Mutating a minibinder against a DUF1307 domain-containing protein

Our target is a DUF1307 domain-containing protein, with this sequence: MKKFLLVSVCLLALTACSQGQQGKGTTNASSKQEATQTKKEQVQNKTFVSDLGDHHQNKIQIGYKKDEIVSFTFLSFEPISSDLQDMDLSELKEIYQEELEHSDIYKSLNGKPGLSFRIQISKDKQSYAKVLQADFSKIKKDEFASIYGDQGEEERAEFKKYLNGKPQDLFTYFKDQGLKEEK

We start from this 66-residue minibinder: MRAARRRERARRRLRRYARLARAMPPFDRRFWILFNSAAIRRLLRRAPDLTPEEVRRILRELFPRA

Computed backbone of the complex, before any changes:
Amino acid sequence: MKKFLLVSVCLLALTACSQGQQGKGTTNASSKQEATQTKKEQVQNKTFVSDLGDHHQNKIQIGYKKDEIVSFTFLSFEPISSDLQDMDLSELKEIYQEELEHSDIYKSLNGKPGLSFRIQISKDKQSYAKVLQADFSKIKKDEFASIYGDQGEEERAEFKKYLNGKPQDLFTYFKDQGLKEEK
Amino acid sequence: MRAARRRERARRRLRRYARLARAMPPFDRRFWILFNSAAIRRLLRRAPDLTPEEVRRILRELFPRA
């Protein structure tokens, strides 16, 4: 009884944030060369996959610099219903986006600065993903880690530690959990 | 009747969700549950003839730490 309620309370705790300002890039183009150098040198990406069979799959994408994690993306892939597979991509996105917008997590978290939700359709149109992305230039790592789960205080503390630590330690932690690195 | 068929489908879907949750790495399960909690609640409502023991078993598989 309380366990199910506590999962809901975790979701409710996340409703405290309303739609924030998504960063509009204010123009700072003092030099193309500086912007180009900064962009090229700093952010790498790594993806971890959990293949669950029957077109079910999870992916975690980590954006990172040498010593710092800068973004976290969770993707939950599921099969597209066979009665929808004849639709074009824009129609499929609209249908699944509407479903996402009716979810409790979207209603409680959408609009929070640094968090975004989207639908991603696979190229072969056999699966779609519900996607949550965190940008740590806009949401604090500790705040994002608290979304992970209320009843999992030890696990939340672990995730918080790894988000604030060296990227390689987080990668090892995911591999120890059974996720496989995608090349 | 027709209500019985709806309840049977809901039970099958709940069991599938429980199997998926058990098969995935523990880390994934928390985020996956966050995306699917509303759907799981709807399915629980559609299958009201589940015994308390069946509900507890499904919930343990979906939320193994709770």

The structures and binding effects you will see are all predictions, not measurements, and they may be mistaken.

Let's begin with F63L/A66Q, in the binder's tail, where neither original residue holds a steady contact with the target. Following these mutations, the binder is predicted to bind about as tightly as the baseline, our best design so far. The new side chains find no partners either, which probably explains the indifference. We keep the starting design.

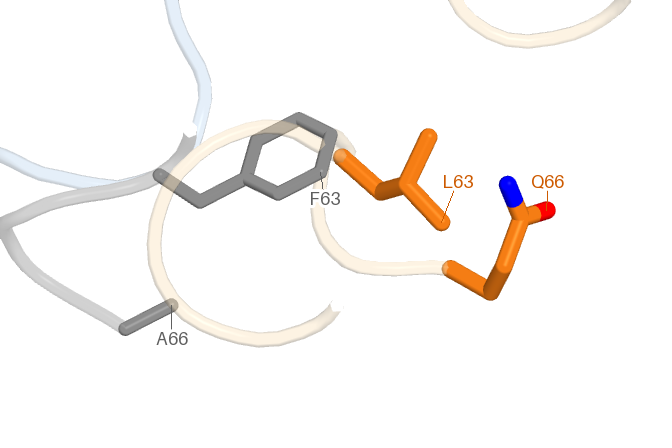
F63L/A66Q, with the old binder overlaid on the new pose, in our close-up colours of gray for old side chains, orange for new and blue for target residues, though none is near enough to draw here. Dashes in these pictures mark polar contacts in a single prediction; the description keeps to bonds found in a majority of the models.

Next comes L20T/P25I. In the binder's first helix, L20 rests against the target's L52 and H56, while P25, in the following loop, meets target S50, Q177 and L179. This pair is likely a major setback for binding. No reliable pose emerges. Threonine offers less hydrophobic surface and isoleucine frees a backbone that proline restrained, so either could be responsible.

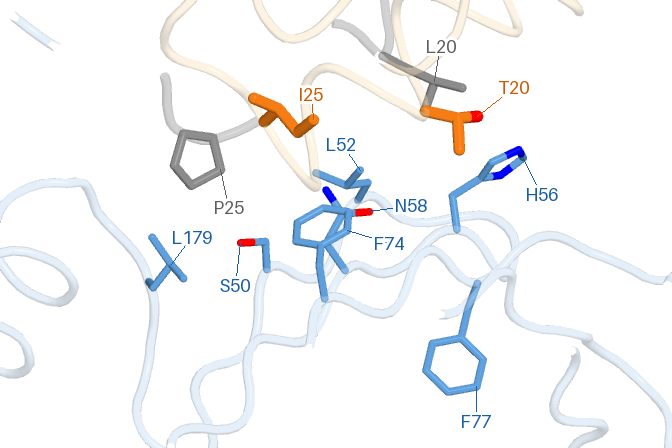
L20T/P25I placed on the earlier pose, near target S50, L52, H56 and L179.

Now take L34I/N36D/R65W. In the second helix, L34 lies against target I105, and N36 grazes target E78 and K130; R65, in the tail, has no regular partner. Our model suggests that this mutant hinders recognition of the target. I34 still meets I105, and W65 reaches target Q151. D36 forms a salt bridge with K130 but also sits beside the negative E78, so repulsion may offset that gain.

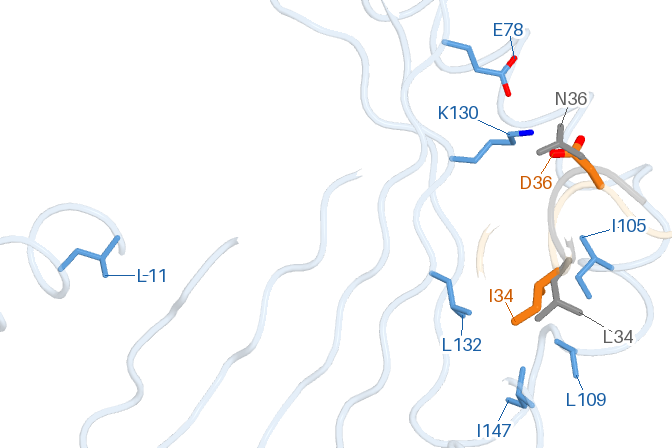
L34I/N36D, with target E78, I105 and K130.

In L20R/F31H/F63V, we revisit L20, on target L52 and H56, and the unengaged F63. We also change F31, which nestles among target F72, F74, L132, F144, Y148 and F159. For the complex, this is predicted to be an affinity-reducing change. R20 hydrogen-bonds to H56 but loses L52, and V63 stays free. H31 hydrogen-bonds to Y148 but gives up L132, F144 and F159, and the binder's F27 loses contacts too. Polar groups seem poor substitutes for hydrophobic packing here.

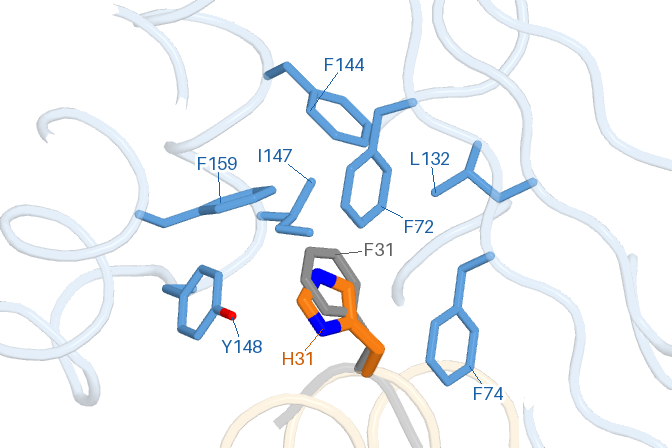
F31H, among target F72, F74, L132, F144, Y148 and F159.

Consider R30P/P48Y, at opposite ends of the second helix. R30 leans on target Y148, and P48 has no steady contact. Following these mutations, the binder is expected to bind more tightly. The pose shifts, P30 keeps Y148, and the backbone of binder F27 gains a hydrogen bond to that tyrosine. Y48 has no steady partner. Proline may suit this spot near the helix's start, though we cannot separate the mutations. This becomes our baseline.

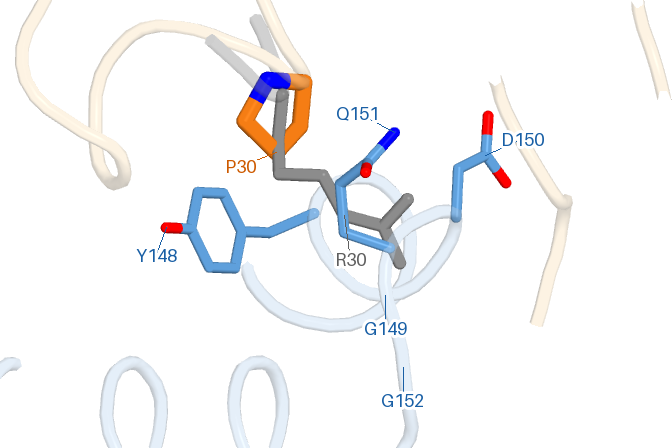
R30P, beside target Y148 through G152.

On that baseline we try F27R/F63Y. F27 sits among target I60, F72, F159, Y173, F174 and Q177, as well as Y148, whereas F63 only brushes target Q151. This mutant is likely a severe setback for binding, and it yields no dependable pose. The natural suspect is R27, since burying a charge among aromatic rings is costly.

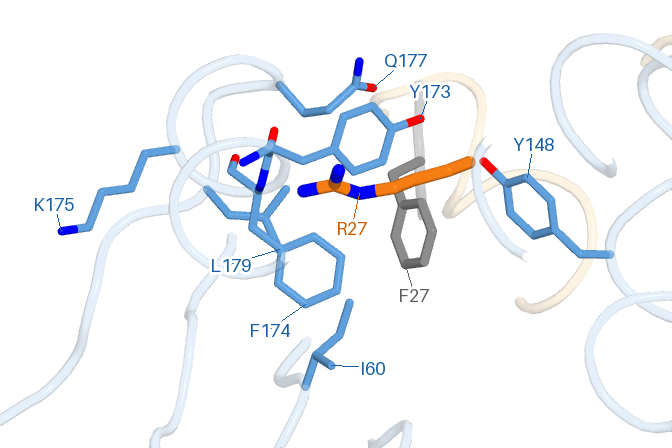
F27R placed on the earlier pose, near target I60, Y148, Y173, F174 and Q177.

What about F27W/W32Y/A66K? F27 occupies that same aromatic pocket, W32 skims target N58, F74 and S76, and A66 is free. Our model suggests that the combination weakens recognition. In a shifted pose, W27 reaches target Y162 and L170 but loses I60 and Q177. Y32 remains marginal, and K66 finds no partner. Perhaps the larger ring fits only by reseating the binder.

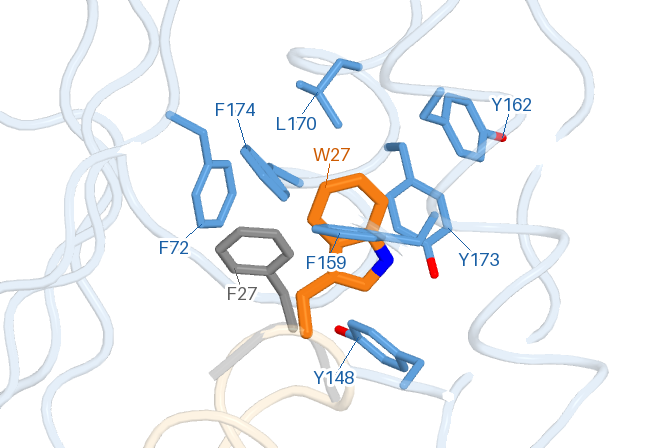
F27W, with the old binder overlaid on the new pose, among target F72, F159, Y162, L170, Y173 and F174.

We turn to R16D/A66G. R16, in the first helix, just reaches target H56, and A66 has no lasting contact. In the complex, this is computed to be roughly affinity-neutral. The pose moves, but neither new residue engages the target, so presumably there was little to lose. The baseline stays.

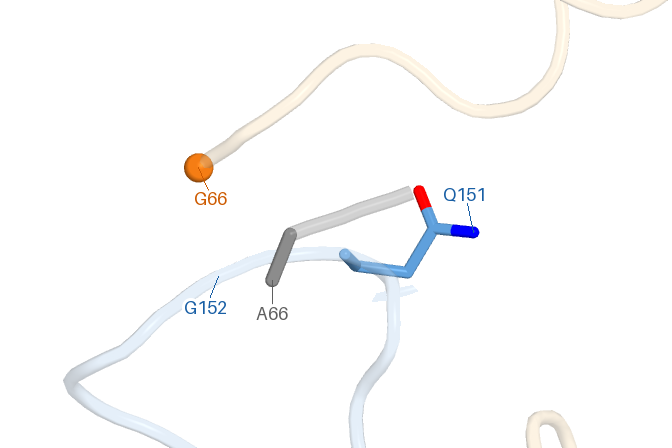
A66G, with the old binder overlaid on the new pose, near target Q151 and G152.

Then we have Y17D/M24L. Y17, also in the first helix, grazes target E78, and the loop residue M24 rests on target L52. With these mutations, the binder is predicted to bind far less tightly. Yet L24 keeps L52, and D17 loses only a marginal touch. The contacts don't explain so large a drop.

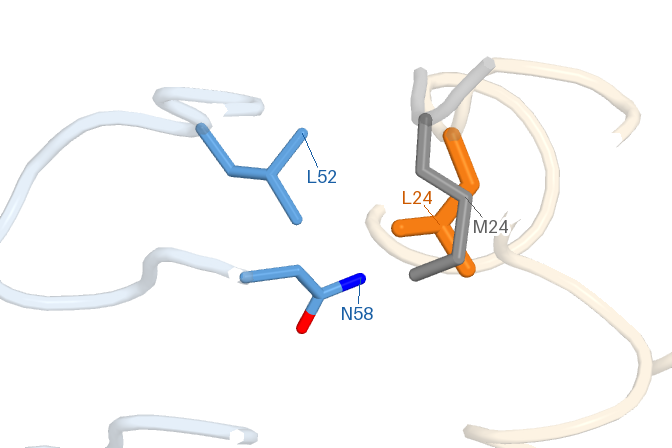
M24L, with target L52 and N58.

Now look at R22E/D28Q/L34G. R22, in the first helix, has no steady partner. D28 hydrogen-bonds to target S50 and N58 and lies against F74. L34 packs against target I105, with backbone hydrogen bonds to D104 and I105. This trio is likely an improvement in binding. E22 remains free, Q28 preserves both hydrogen bonds, and G34 keeps the backbone bonds without a side chain. As the pose shifts, binder F27 exchanges target F72 and F159 for L179, and binder F35 gains target S76. A better overall seating is plausible, but no single mutation can take the credit. We carry all three forward.

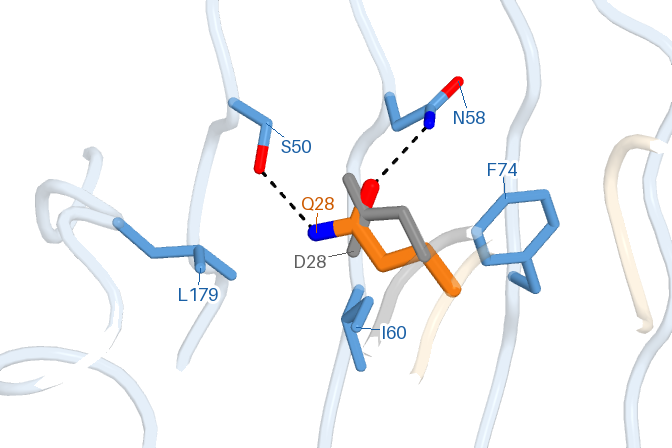
D28Q, with target S50, N58, I60 and F74.

With L59V/R65L, we change the third helix and the tail, at two positions lacking steady target contacts. Our model suggests that this pair enhances recognition. L65 settles against target S108, L109 and I147, and its backbone hydrogen-bonds to S108, while V59 grazes target D104. The pose adjusts, bringing binder S37 onto D104 and binder A38 onto target H102. Leucine plausibly anchors the tail on a hydrophobic patch, though it isn't tested alone. This is the new baseline.

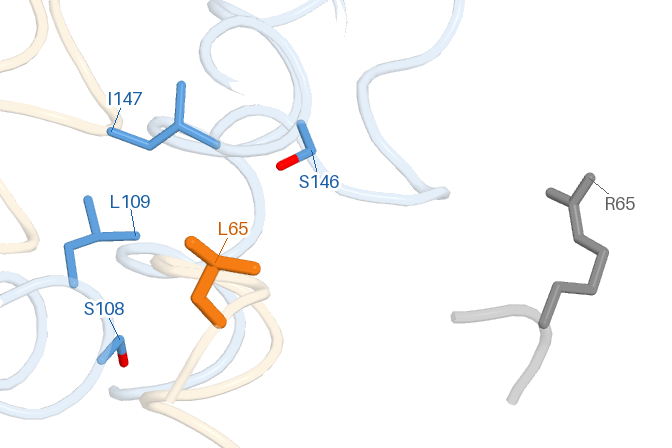
R65L, with the old binder overlaid on the new pose, beside target S108, L109, S146 and I147.

Next, P26K/F27V alters the start of the second helix. P26 lightly touches target Q177, and F27 now contacts target I60, Y173, F174, Q177 and L179. For the complex, this is expected to reduce affinity. Both new residues make backbone hydrogen bonds to Q177, but V27, while gaining target F159, loses I60 and L179. Binder S37 also loses its bond to the backbone of target D104. Valine may be too small to span the pocket.

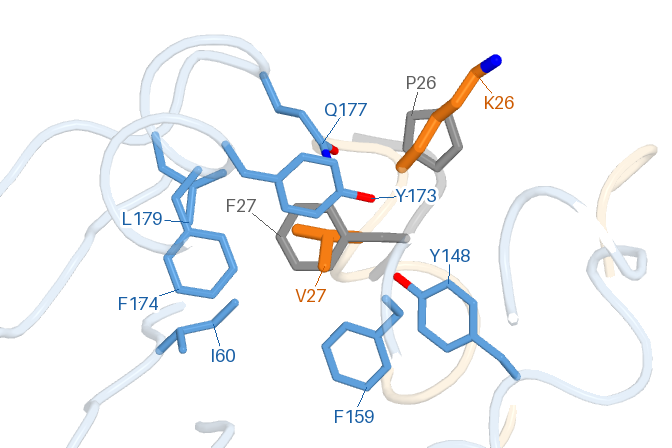
P26K/F27V, with target I60, F159, Y173, F174, Q177 and L179.

A23E/P26K/F27V repeats those two mutations on the same baseline and also replaces A23, which sits against target L52. Following these changes, the binder is predicted to bind less tightly than the baseline. E23 hardly reaches L52, and V27 again misses I60 and L179. K26 now forms a salt bridge with target E155, but that apparently cannot make up for the lost packing.

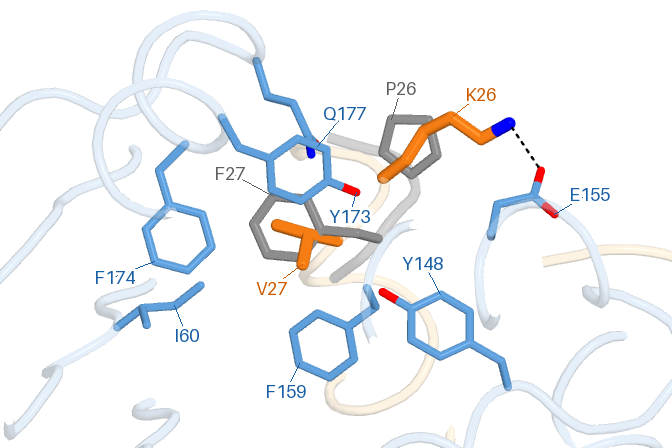
P26K/F27V in the triple mutant, with target I60, E155, F159, Y173 and F174.

We move on to L44K/P64L. L44, in the second helix, has no steady target contact, while P64 lays the tail against target Y148 and G149. This pair is likely a setback for binding. The pose shifts, and neither new residue holds on to the target. Proline may have been shaping the tail, although K44 could also disturb the binder's own fold.

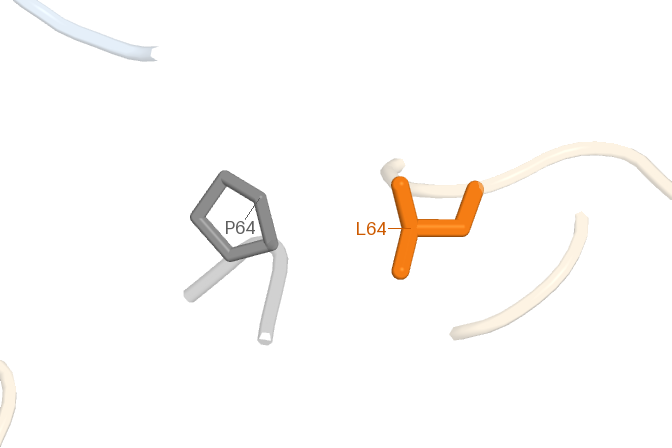
P64L, with the old binder overlaid on the new pose and no target residue near enough to draw.

Here is G34N/A38F. G34 makes backbone hydrogen bonds with target D104 and I105, and A38, one turn along, meets target H102. Our model suggests that these mutations impair recognition. N34 touches I105 but loses both backbone bonds, while F38 stays on H102. Leucine once allowed those bonds, so size at position 34 is not the whole story; the bulky F38 may be pushing the helix away.

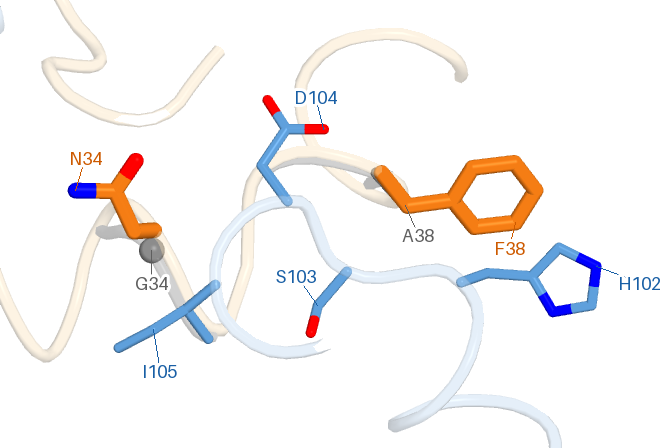
G34N/A38F, beside target H102, S103, D104 and I105.

S37N/R41Q changes two residues facing target D104. S37 hydrogen-bonds to it, backbone included, and R41 forms a salt bridge with it. In the complex, this is modelled as an affinity-reducing change. N37 retains a hydrogen bond but not the one to the backbone, and Q41 lets go altogether. That acidic site seems to prefer a small hydroxyl with a positive charge nearby.

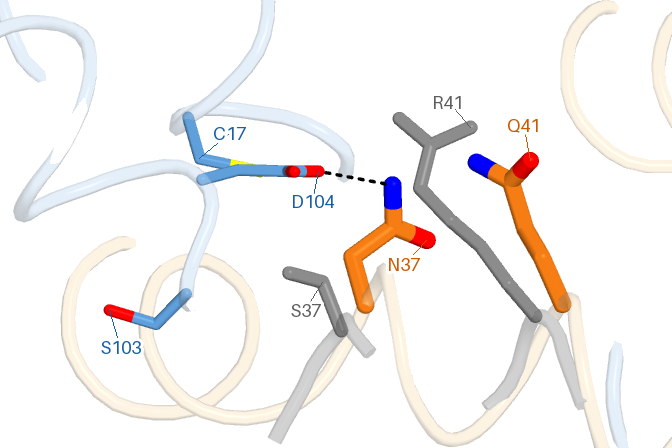
S37N/R41Q, with target S103 and D104.

Now take Q28K/F35H. Q28 hydrogen-bonds to target S50 and N58 and lies against I60 and F74. F35 is surrounded by target F74, S76, L100, I105, F117, K130, V131 and L132. Following these mutations, the binder is predicted to bind far less tightly, and no trustworthy pose remains. Histidine probably suits that largely hydrophobic pocket poorly, and lysine cannot accept hydrogen bonds as aspartate and glutamine can.

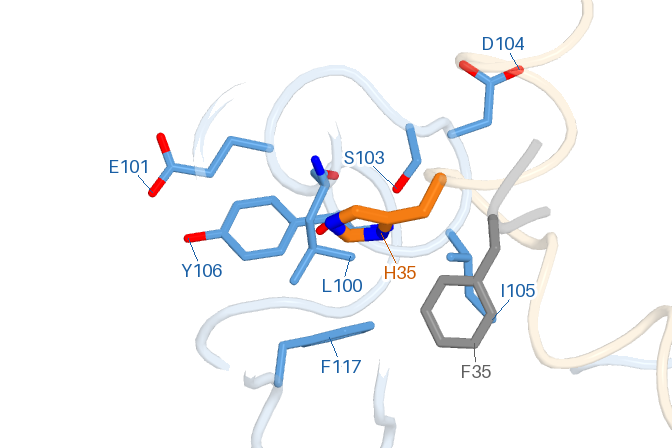
F35H placed on the earlier pose, near target L100, D104, I105 and F117.

So our best design carries R22E/D28Q/R30P/L34G/P48Y/L59V/R65L. It has a confidently modelled interface and is predicted to bind far better than the starting design.

Its sequence is: MRAARRRERARRRLRRYARLAEAMPPFQRPFWIGFNSAAIRRLLRRAYDLTPEEVRRIVRELFPLA

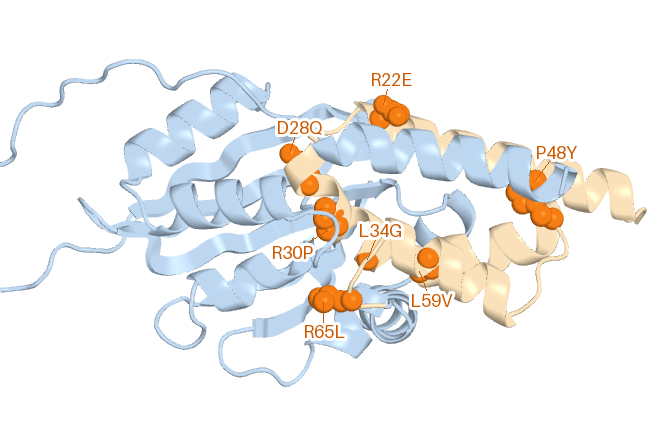
The final complex, with the target pale blue, the binder pale orange and the side chains that differ from the start as orange spheres.

What, then, does this target want? The predictions favor three phenylalanines on the binder's second helix: F27 against target I60, Y173 and F174; F31 against F72, F74 and F144; and F35 against I105, F117 and L132. Around them, they favor glutamine at binder position 28 for target S50 and N58, proline at 30 against Y148, and a backbone at 34 close enough to bond with D104 and I105. Binder S37 and R41 should stay to hold target D104, with the small A38 beside H102. At the edges, the preferred residues are the binder's L20, A23 and M24 on target L52, its P25 and P64 in the loops, and its L65 on target L109 and I147.

Remember that these mutations all came in groups, so individual preferences are inferences. Still, the predictions argue against charged or polar side chains in the phenylalanine pockets, a larger or smaller residue at position 27, added bulk at 38, and trading hydrophobic packing for a peripheral salt bridge.